# Nanobody design against a Nakamurella GNAT-family protein

The target, a predicted GNAT-superfamily acetyltransferase from Nakamurella or possibly one domain of it: MLWSTTQSHPDAARRTIRDPLRAALSPGCVTIPDMTGSKGEHVIEHLEAQRRFRLSVDGAEAAVLDYLERPGVRDVTHTYADPRFRGTGAASELVQRVFDDTRARGLKIVPSCPYIPVWVSRHPDEKDLIAR

The starting binder, a 121-residue nanobody: QVQLQESGGGLVQPGGSLRLSCAASGRTSEKMAVSWFRQAPGKEREFVAVAEYSGSSIFYADSVQGRFTVSRDDAKNTVYLQMNSLKPEDTAVYYCAIVPSAFRVSFEHYWGQGTQVTVSA

Co-folded model of the target and the binder:
Amino acid sequence: MLWSTTQSHPDAARRTIRDPLRAALSPGCVTIPDMTGSKGEHVIEHLEAQRRFRLSVDGAEAAVLDYLERPGVRDVTHTYADPRFRGTGAASELVQRVFDDTRARGLKIVPSCPYIPVWVSRHPDEKDLIAR
Amino acid sequence: QVQLQESGGGLVQPGGSLRLSCAASGRTSEKMAVSWFRQAPGKEREFVAVAEYSGSSIFYADSVQGRFTVSRDDAKNTVYLQMNSLKPEDTAVYYCAIVPSAFRVSFEHYWGQGTQVTVSA
């Protein structure tokens, strides 16, 4: 019987789902998903060479945002949210990250995609990031 | 599929008013947010105003704040842009775009054909 020496017990952070088939081979260790409010692993990637932000949930693409780069601004041209993730906040989470990243870089947003003004109407504190 | 028709454009003197309409047809029986954009000759398209389908969230570009008002008539499936105190800088082709409700579908972007507004100095 082989004993795993991995002793990491992340009990206050994001949940990680372990392979259930492997759990059947390990003595006394079945990892129960963390019950704190988040479901699934959310990963946001900034694919800078492609001028795209992408949010994935447990490896499934939940939302994407495309932009054009111009001096001082990001021109957001396309926003997509997969219907399977509607009601999860995925698109809003992605747009929030895009605004946070854009602000941190000292850039402004040109809202060529009509979804961006809709999102800003619900997040008025972000209005200052919209380019004149 | 959604079909949009803007109307209400025209020639007006500075200080005047116009009311634009954005009528939607097709499978637009769902509630949708409507955005207004404009494009002046030789310039990039710019945001003007947005009204959420709920009517509680309205956002205007700084350049039109206090002069333009968005309203809607759900019975006619039409959104209006009331433009007051018009300036020569408001001269542009005005477009509406529909953003489907986040309740049910992926975000689709539908544009109308545009309506010309000319404010002659």

The site centres on the target's helical stretch from Pro114 to Arg122, with neighbouring strands and loops. The nanobody meets it with all three CDRs and with framework residues, including Phe37, Phe47 and Trp111. Numbering is sequential along each chain and follows no antibody scheme.

All structures and binding outcomes here are computed by a model, and none is measured. Each round mutates one binder residue in the reference, the best design up to that point.

## 1. Ser35Ala

Ser35 in CDR1 hydrogen-bonds to the backbone of target Pro114, and alanine removes its hydroxyl. Predicted binding is essentially unchanged, so the reference stays. The pose shifts and Ala35 holds no steady contact, suggesting that the hydrogen bond is dispensable in this design.

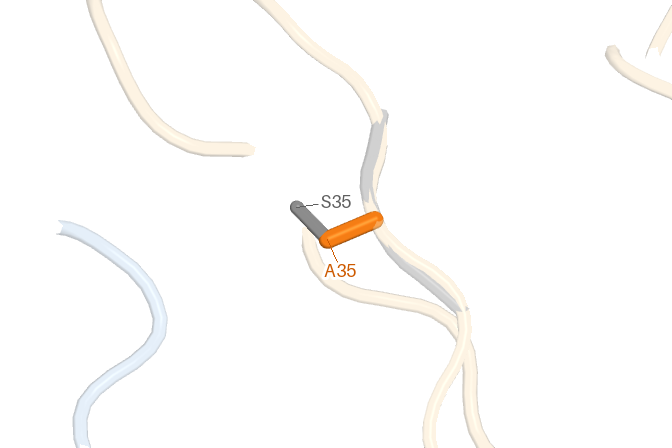
Ser35Ala with the old binder laid onto the new pose, the old side chain gray and the new one orange; target residues, blue in these close-ups, are too distant to be drawn. Each close-up shows one of several predicted models, with close polar atoms joined by dashes; the text follows the consensus of the predictions, so the two can differ.

## 2. Ala102Asp

Ala102 in CDR3 only grazes target Arg86, and aspartate puts a negative charge there. Predicted affinity increases, and this design becomes the reference. Asp102 has no steady contact itself, but binder Phe103 now packs against target Tyr115 and Arg122. A changed loop conformation or a longer-range attraction to the arginine could be responsible.

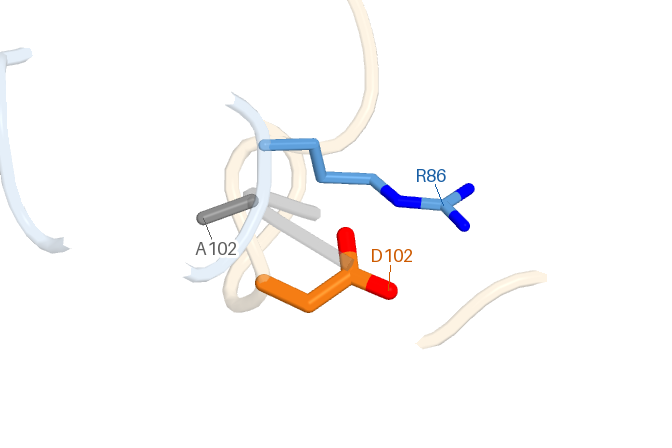
Ala102Asp, with target Arg86.

## 3. Ala97Gly

Ala97, at the base of CDR3, rests its methyl group on target Pro114. With glycine there, the design ranks lower and is dropped. The contact disappears and the pose shifts: binder Phe37 leaves Pro114, and binder Ala33 and Val50 leave target Val118. A new salt bridge from binder Asp62 to target Lys127 does not compensate. The methyl probably helps seat the surrounding nonpolar residues.

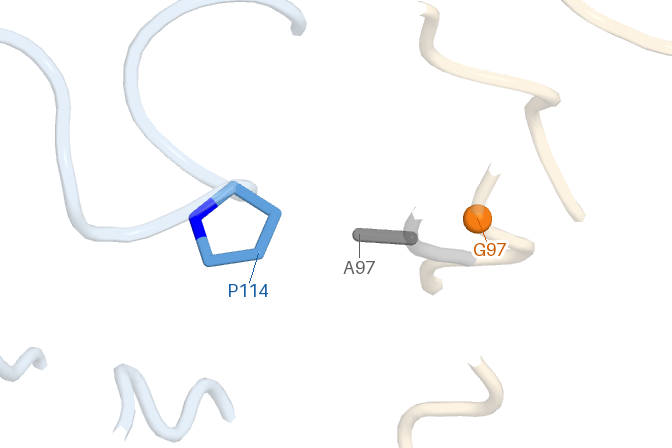
Ala97Gly, with target Pro114.

## 4. Phe59Glu

Phe59 in CDR2 lies against target Val120, Lys127 and Ile130, and glutamate replaces its ring with a carboxylate. Predicted binding is sharply reduced, and the mutation is discarded. The model cannot place this binder with confidence, so its contacts are unknown. Although glutamate could in principle pair with the lysine, the patch probably needs nonpolar cover.

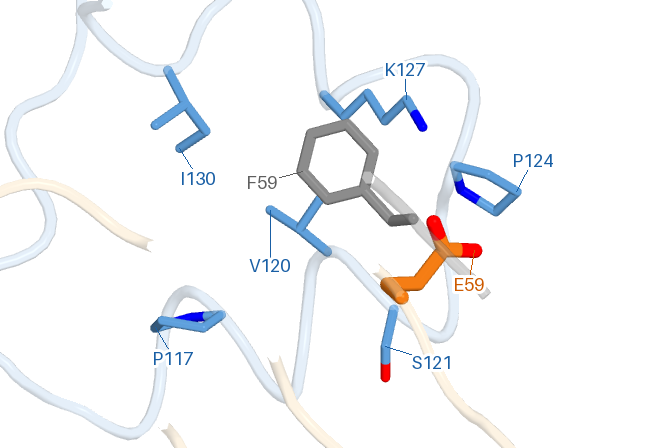
Phe59Glu, with target Pro117, Val120, Ser121, Pro124, Lys127 and Ile130.

## 5. Phe103Gly

Phe103 in CDR3 packs against target Tyr115, Val118 and Arg122, and glycine removes the whole side chain. The predicted effect is positive, and Gly103 is carried forward. The pose shifts, leaving the glycine only brushing Tyr115. Contacts do not explain the gain, though the loop may settle more easily without the ring.

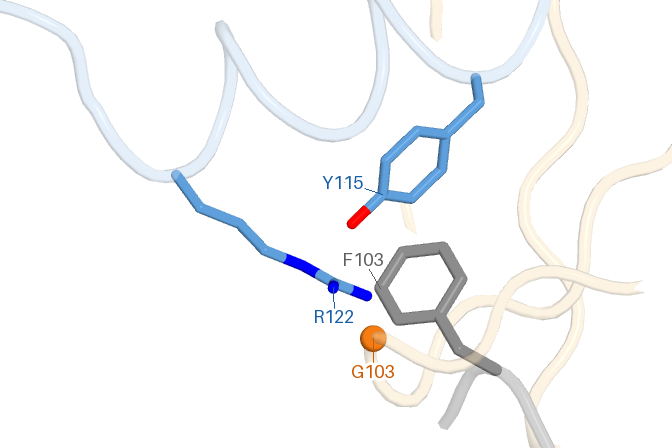
Phe103Gly with the old binder laid onto the new pose, showing target Tyr115 and Arg122.

## 6. Gly55Glu

Gly55 in CDR2 has no steady contact with the target, and glutamate adds bulk and charge. The mutant is less likely to bind, by the model, and is set aside. Glu55 makes no lasting contact either. Binder Glu52 gains a hydrogen bond to target Ser121 and binder Val105 reaches target Arg86, neither of which explains the loss. The loop may need glycine's backbone freedom.

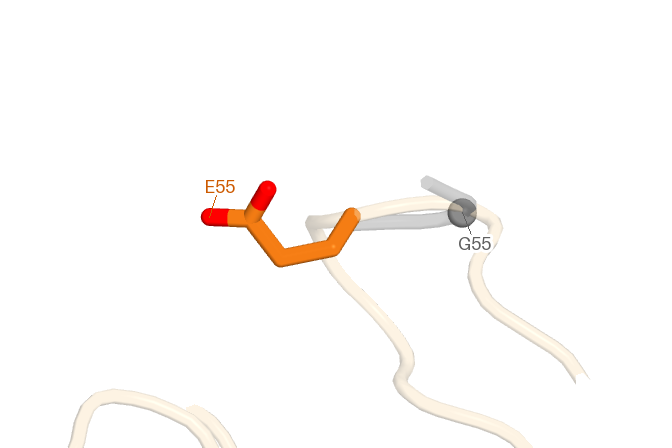
Gly55Glu, with no target residue near enough to be drawn.

## 7. Ile58Thr

Ile58 in CDR2 also lacks a steady target contact. Threonine keeps its branched shape but is smaller and polar. Predicted binding is improved, and Thr58 joins the reference. It makes only marginal contact with target Ser121 and Lys127, so the benefit may be indirect, perhaps through the positioning of the neighbouring binder Phe59.

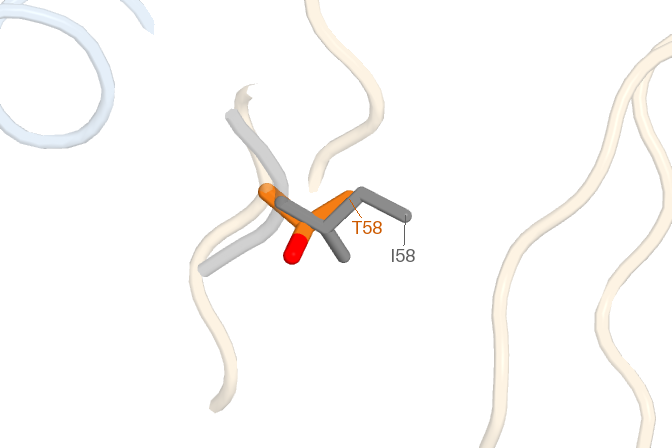
Ile58Thr, with no target residue close enough to show.

## 8. Arg104Met

Arg104 in CDR3 packs against target Arg86, and methionine offers a long chain without the charge. The design ranks about level with the reference, which is retained. Met104 skims target Thr79, Tyr80, Ala81 and Arg86. Any relief from separating positive charges may be offset by looser packing.

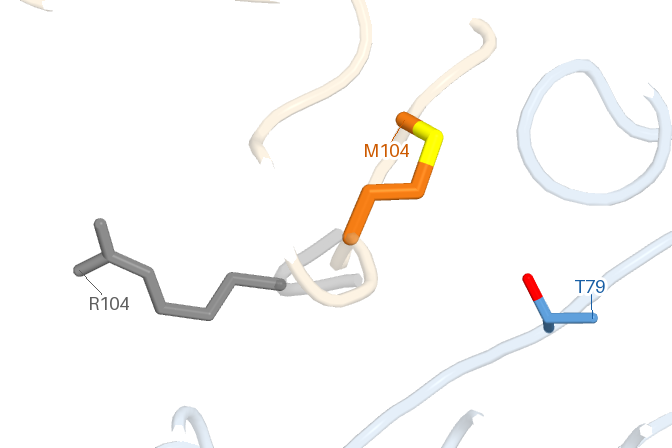
Arg104Met with the old binder laid onto the new pose, showing target Thr79.

## 9. Glu52Tyr

Glu52 in CDR2 packs against target Arg122 and forms a salt bridge with it. Tyrosine substitutes a large, neutral ring. Predicted affinity decreases steeply, and the mutation is rejected. Tyr52 packs on target Val118 and Arg122 and hydrogen-bonds to Ser121 and the Val118 backbone, but the salt bridge is gone. The pose also shifts, breaking binder Ser35's hydrogen bond to target Pro114 and binder Ser57's contact with target Ser121. Lost charge and added bulk probably both count against it.

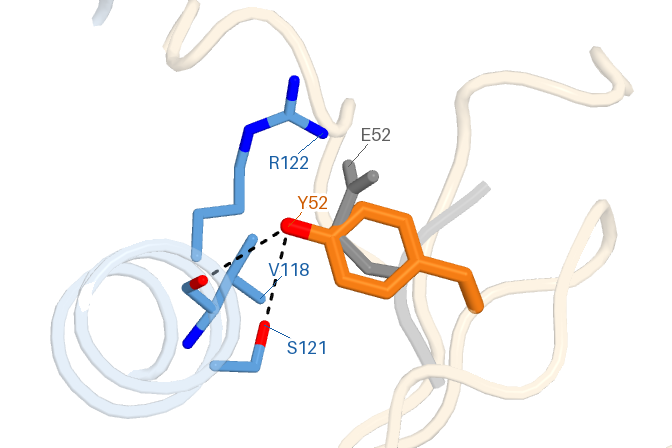
Glu52Tyr, with target Val118, Ser121 and Arg122.

## 10. Glu52Gln

Glutamine keeps the size of Glu52 while removing the charge that pairs with target Arg122. The predicted effect is negative, so Glu52 stays. Gln52 still packs on the arginine and hydrogen-bonds to target Ser121, while binder Val105 picks up target Tyr80. With shape nearly constant, the missing salt bridge is the likeliest cause.

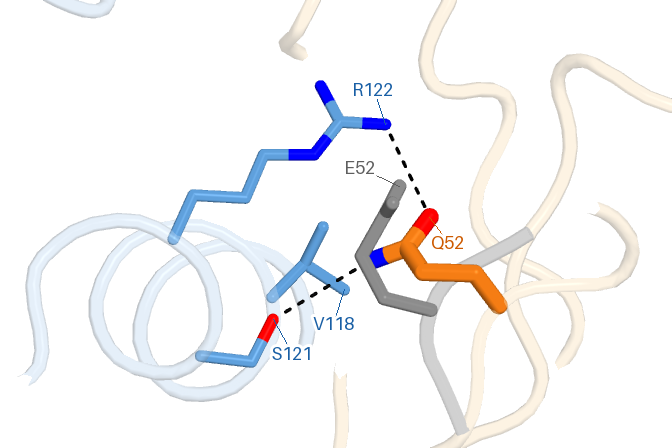
Glu52Gln, with target Val118, Ser121 and Arg122.

## 11. Asp102Gln

Asp102 in CDR3 has no steady target contact in the reference, and glutamine is longer and neutral. This design ranks lower and is not kept. Gln102 likewise finds no steady partner, the pose shifts, and binder Tyr53 meets target Arg122. Since aspartate outranks both alanine and glutamine, its charge may matter even without a persistent contact.

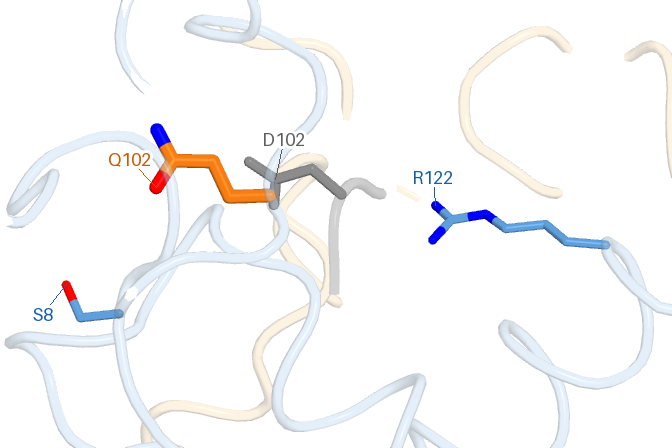
Asp102Gln, with target Ser8 and Arg122.

## 12. Phe59Asn

Phe59 in CDR2 now covers target Pro117, Val120, Ser121, Lys127 and Ile130. Asparagine is smaller and polar, but uncharged. The mutant is far less likely to bind, by the model, and Phe59 remains. Asn59 touches only Lys127, through packing and a hydrogen bond, while binder Glu52 gains a hydrogen bond to Ser121. Together with round 4, this suggests that polar groups cannot replace the ring's broad nonpolar contact.

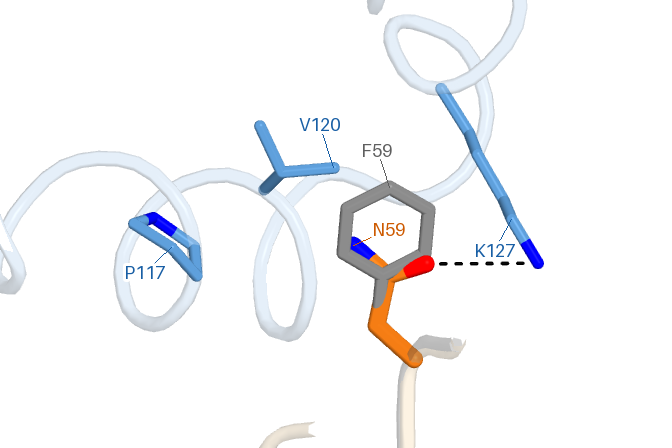
Phe59Asn with the old binder laid onto the new pose, showing target Pro117, Val120 and Lys127.

## 13. Gly103Ser

Gly103 in CDR3 lightly touches target Ala91 and Tyr115, and serine adds a small polar side chain. Predicted binding is reduced, leaving the reference as it is. Ser103 has no steady contact, and the pose shifts. Binder Phe107 gains target Thr79 and Ala81, and binder Glu52 hydrogen-bonds to target Ser121, but binder Phe59 loses target Pro117 and Ser121. That thinner coverage may account for the decline.

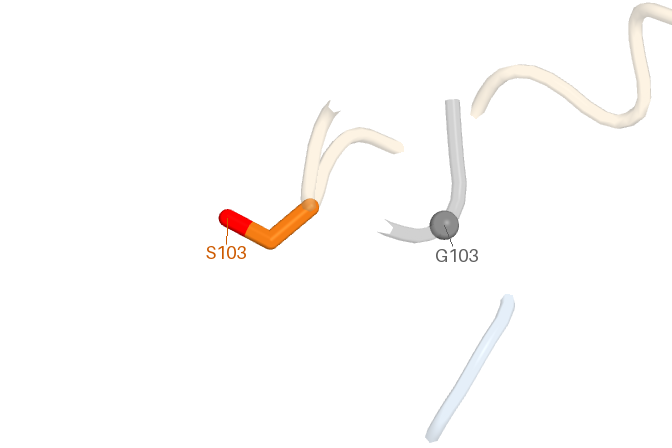
Gly103Ser with the old binder laid onto the new pose; no target residue is near enough to be drawn.

## 14. Glu52Asp

Aspartate shortens Glu52, the CDR2 partner of target Arg122, by one methylene and keeps its charge. Predicted affinity increases, making this the new reference. Asp52 preserves both the packing and the salt bridge, and binder Tyr53 now lies against target Val118 and Arg122. The shorter acid plausibly lets the loop sit closer to the helix.

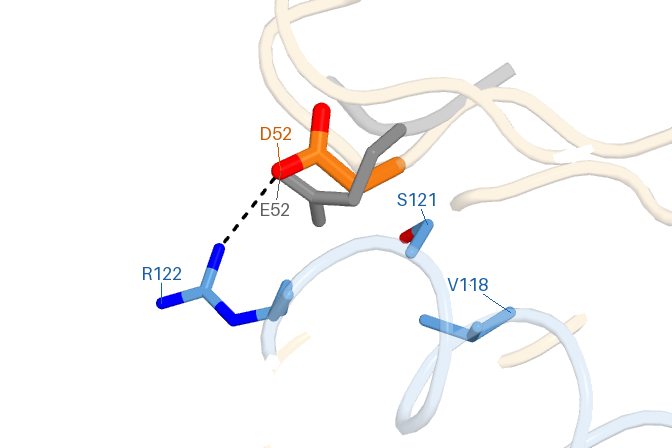
Glu52Asp, with target Val118, Ser121 and Arg122.

## 15. Arg104Gly

Arg104 in CDR3 rests against target Arg86, bringing like charges close, and glycine removes both charge and packing. The predicted effect is neutral, and Arg104 is retained. In a shifted pose, Gly104 just reaches target Ser4, Thr5 and Arg86. As methionine also made little difference, this side chain seems to contribute little on balance.

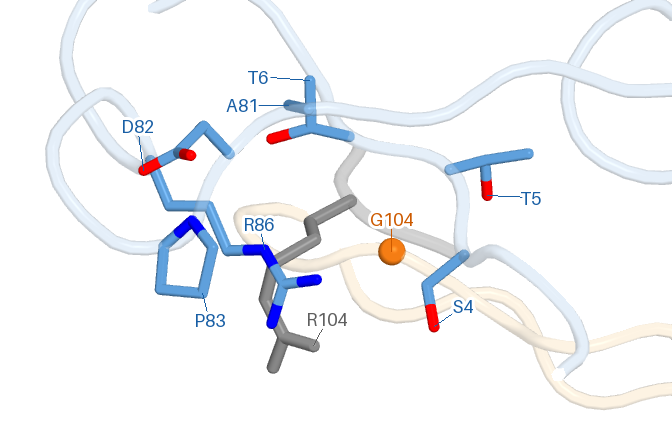
Arg104Gly, with target residues including Ser4, Thr5, Ala81 and Arg86.

## 16. Gly103Leu

Gly103 in CDR3 makes only faint contact with target Tyr115, and leucine adds a nonpolar side chain. Predicted binding is about unchanged, so glycine stays. Leu103 packs against target Ala81 and Tyr115, but the pose shifts and binder Asp52 loses its packing on target Arg122. These changes may cancel. Leucine's tolerance also shows that size alone cannot explain the phenylalanine and serine results.

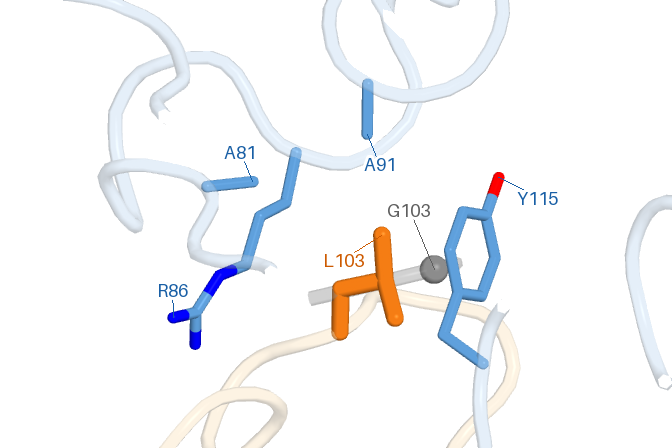
Gly103Leu, with target Ala81, Arg86, Ala91 and Tyr115.

## 17. Phe107Ser

Phe107 in CDR3 packs against target Cys113, Pro114 and Tyr115, and serine swaps its ring for a hydroxyl. The design ranks about the same, and the mutation is not adopted. Ser107 merely grazes target His78 and Tyr80. The contacts do not explain why so much packing can go at so little predicted cost.

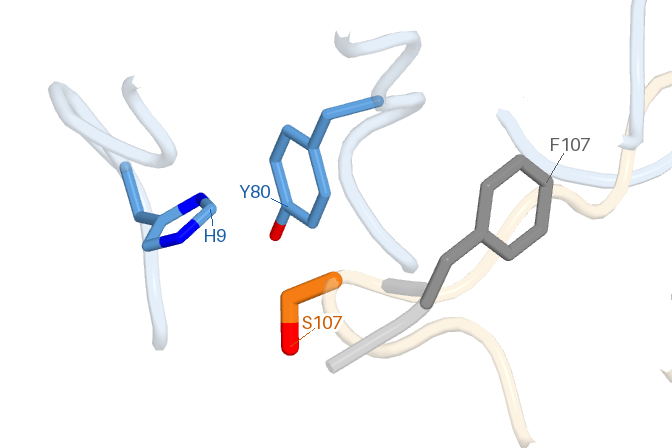
Phe107Ser with the old binder laid onto the new pose, showing target His9 and Tyr80.

## 18. Val99Phe

Val99 in CDR3 sits against target Pro114, Tyr115 and Val118, and phenylalanine enlarges that nonpolar side chain. Predicted affinity decreases, so Val99 is kept. Phe99 retains these partners and adds target Thr31, but the pose shifts and binder Phe37 loses target Ser112. The ring is probably too large for a space that valine already fills.

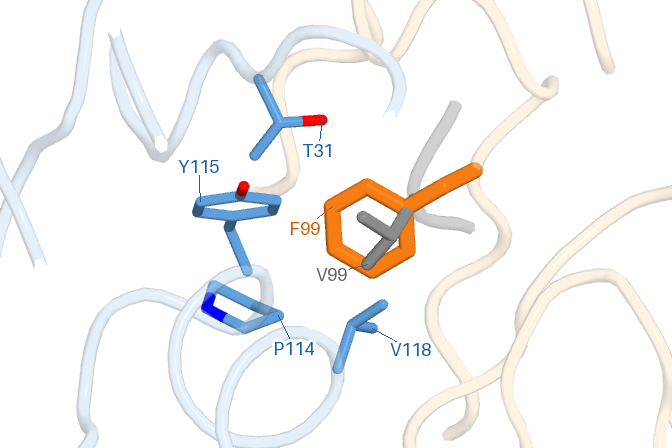
Val99Phe, with target Thr31, Pro114, Tyr115 and Val118.

## The final design

The best design overall comes from round 14 and carries Glu52Asp, Ile58Thr, Ala102Asp and Phe103Gly: QVQLQESGGGLVQPGGSLRLSCAASGRTSEKMAVSWFRQAPGKEREFVAVADYSGSSTFYADSVQGRFTVSRDDAKNTVYLQMNSLKPEDTAVYYCAIVPSDGRVSFEHYWGQGTQVTVSA

It ranks far higher than the starting nanobody, and the model is confident in its interface. In this complex binder Asp102 forms a salt bridge with target Arg86, a contact not seen when the mutation first entered.

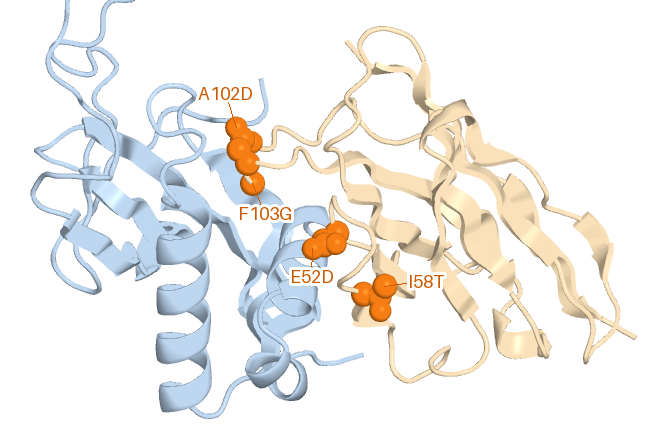
The whole final complex, with the target pale blue, the binder pale orange and the side chains that differ from the start as orange spheres.

## What this target wants from a binder

The predictions favor close nonpolar packing along the target's helix. Binder Ala97 and Val99 suit the surface around target Pro114, Tyr115 and Val118, where removing the first side chain or enlarging the second reduces predicted binding. Binder Phe59 covers the patch from target Pro117 and Val120 to Lys127 and Ile130, and both polar replacements carry a large predicted cost. Binder Ala33, Phe37, Phe47, Val50 and Trp111 complete this face, and binder Glu44 pairs with target Arg70, though none of these was mutated.

The model also favors short acids facing the target's arginines: binder Asp52 at Arg122 and, with less direct evidence, binder Asp102 near Arg86. It prefers threonine to isoleucine at binder position 58 and glycine to glutamate at 55. At 103, glycine outranks phenylalanine and serine, with leucine about level. Binder positions 35, 104 and 107 tolerate the substitutions tried.

The predictions argue against a neutral residue at binder position 52, a polar one at 59, glycine at 97 and a bulky ring at 99. They also caution against judging a mutation by its new contacts, since Tyr52 and Phe99 both add contacts, shift the pose and rank lower.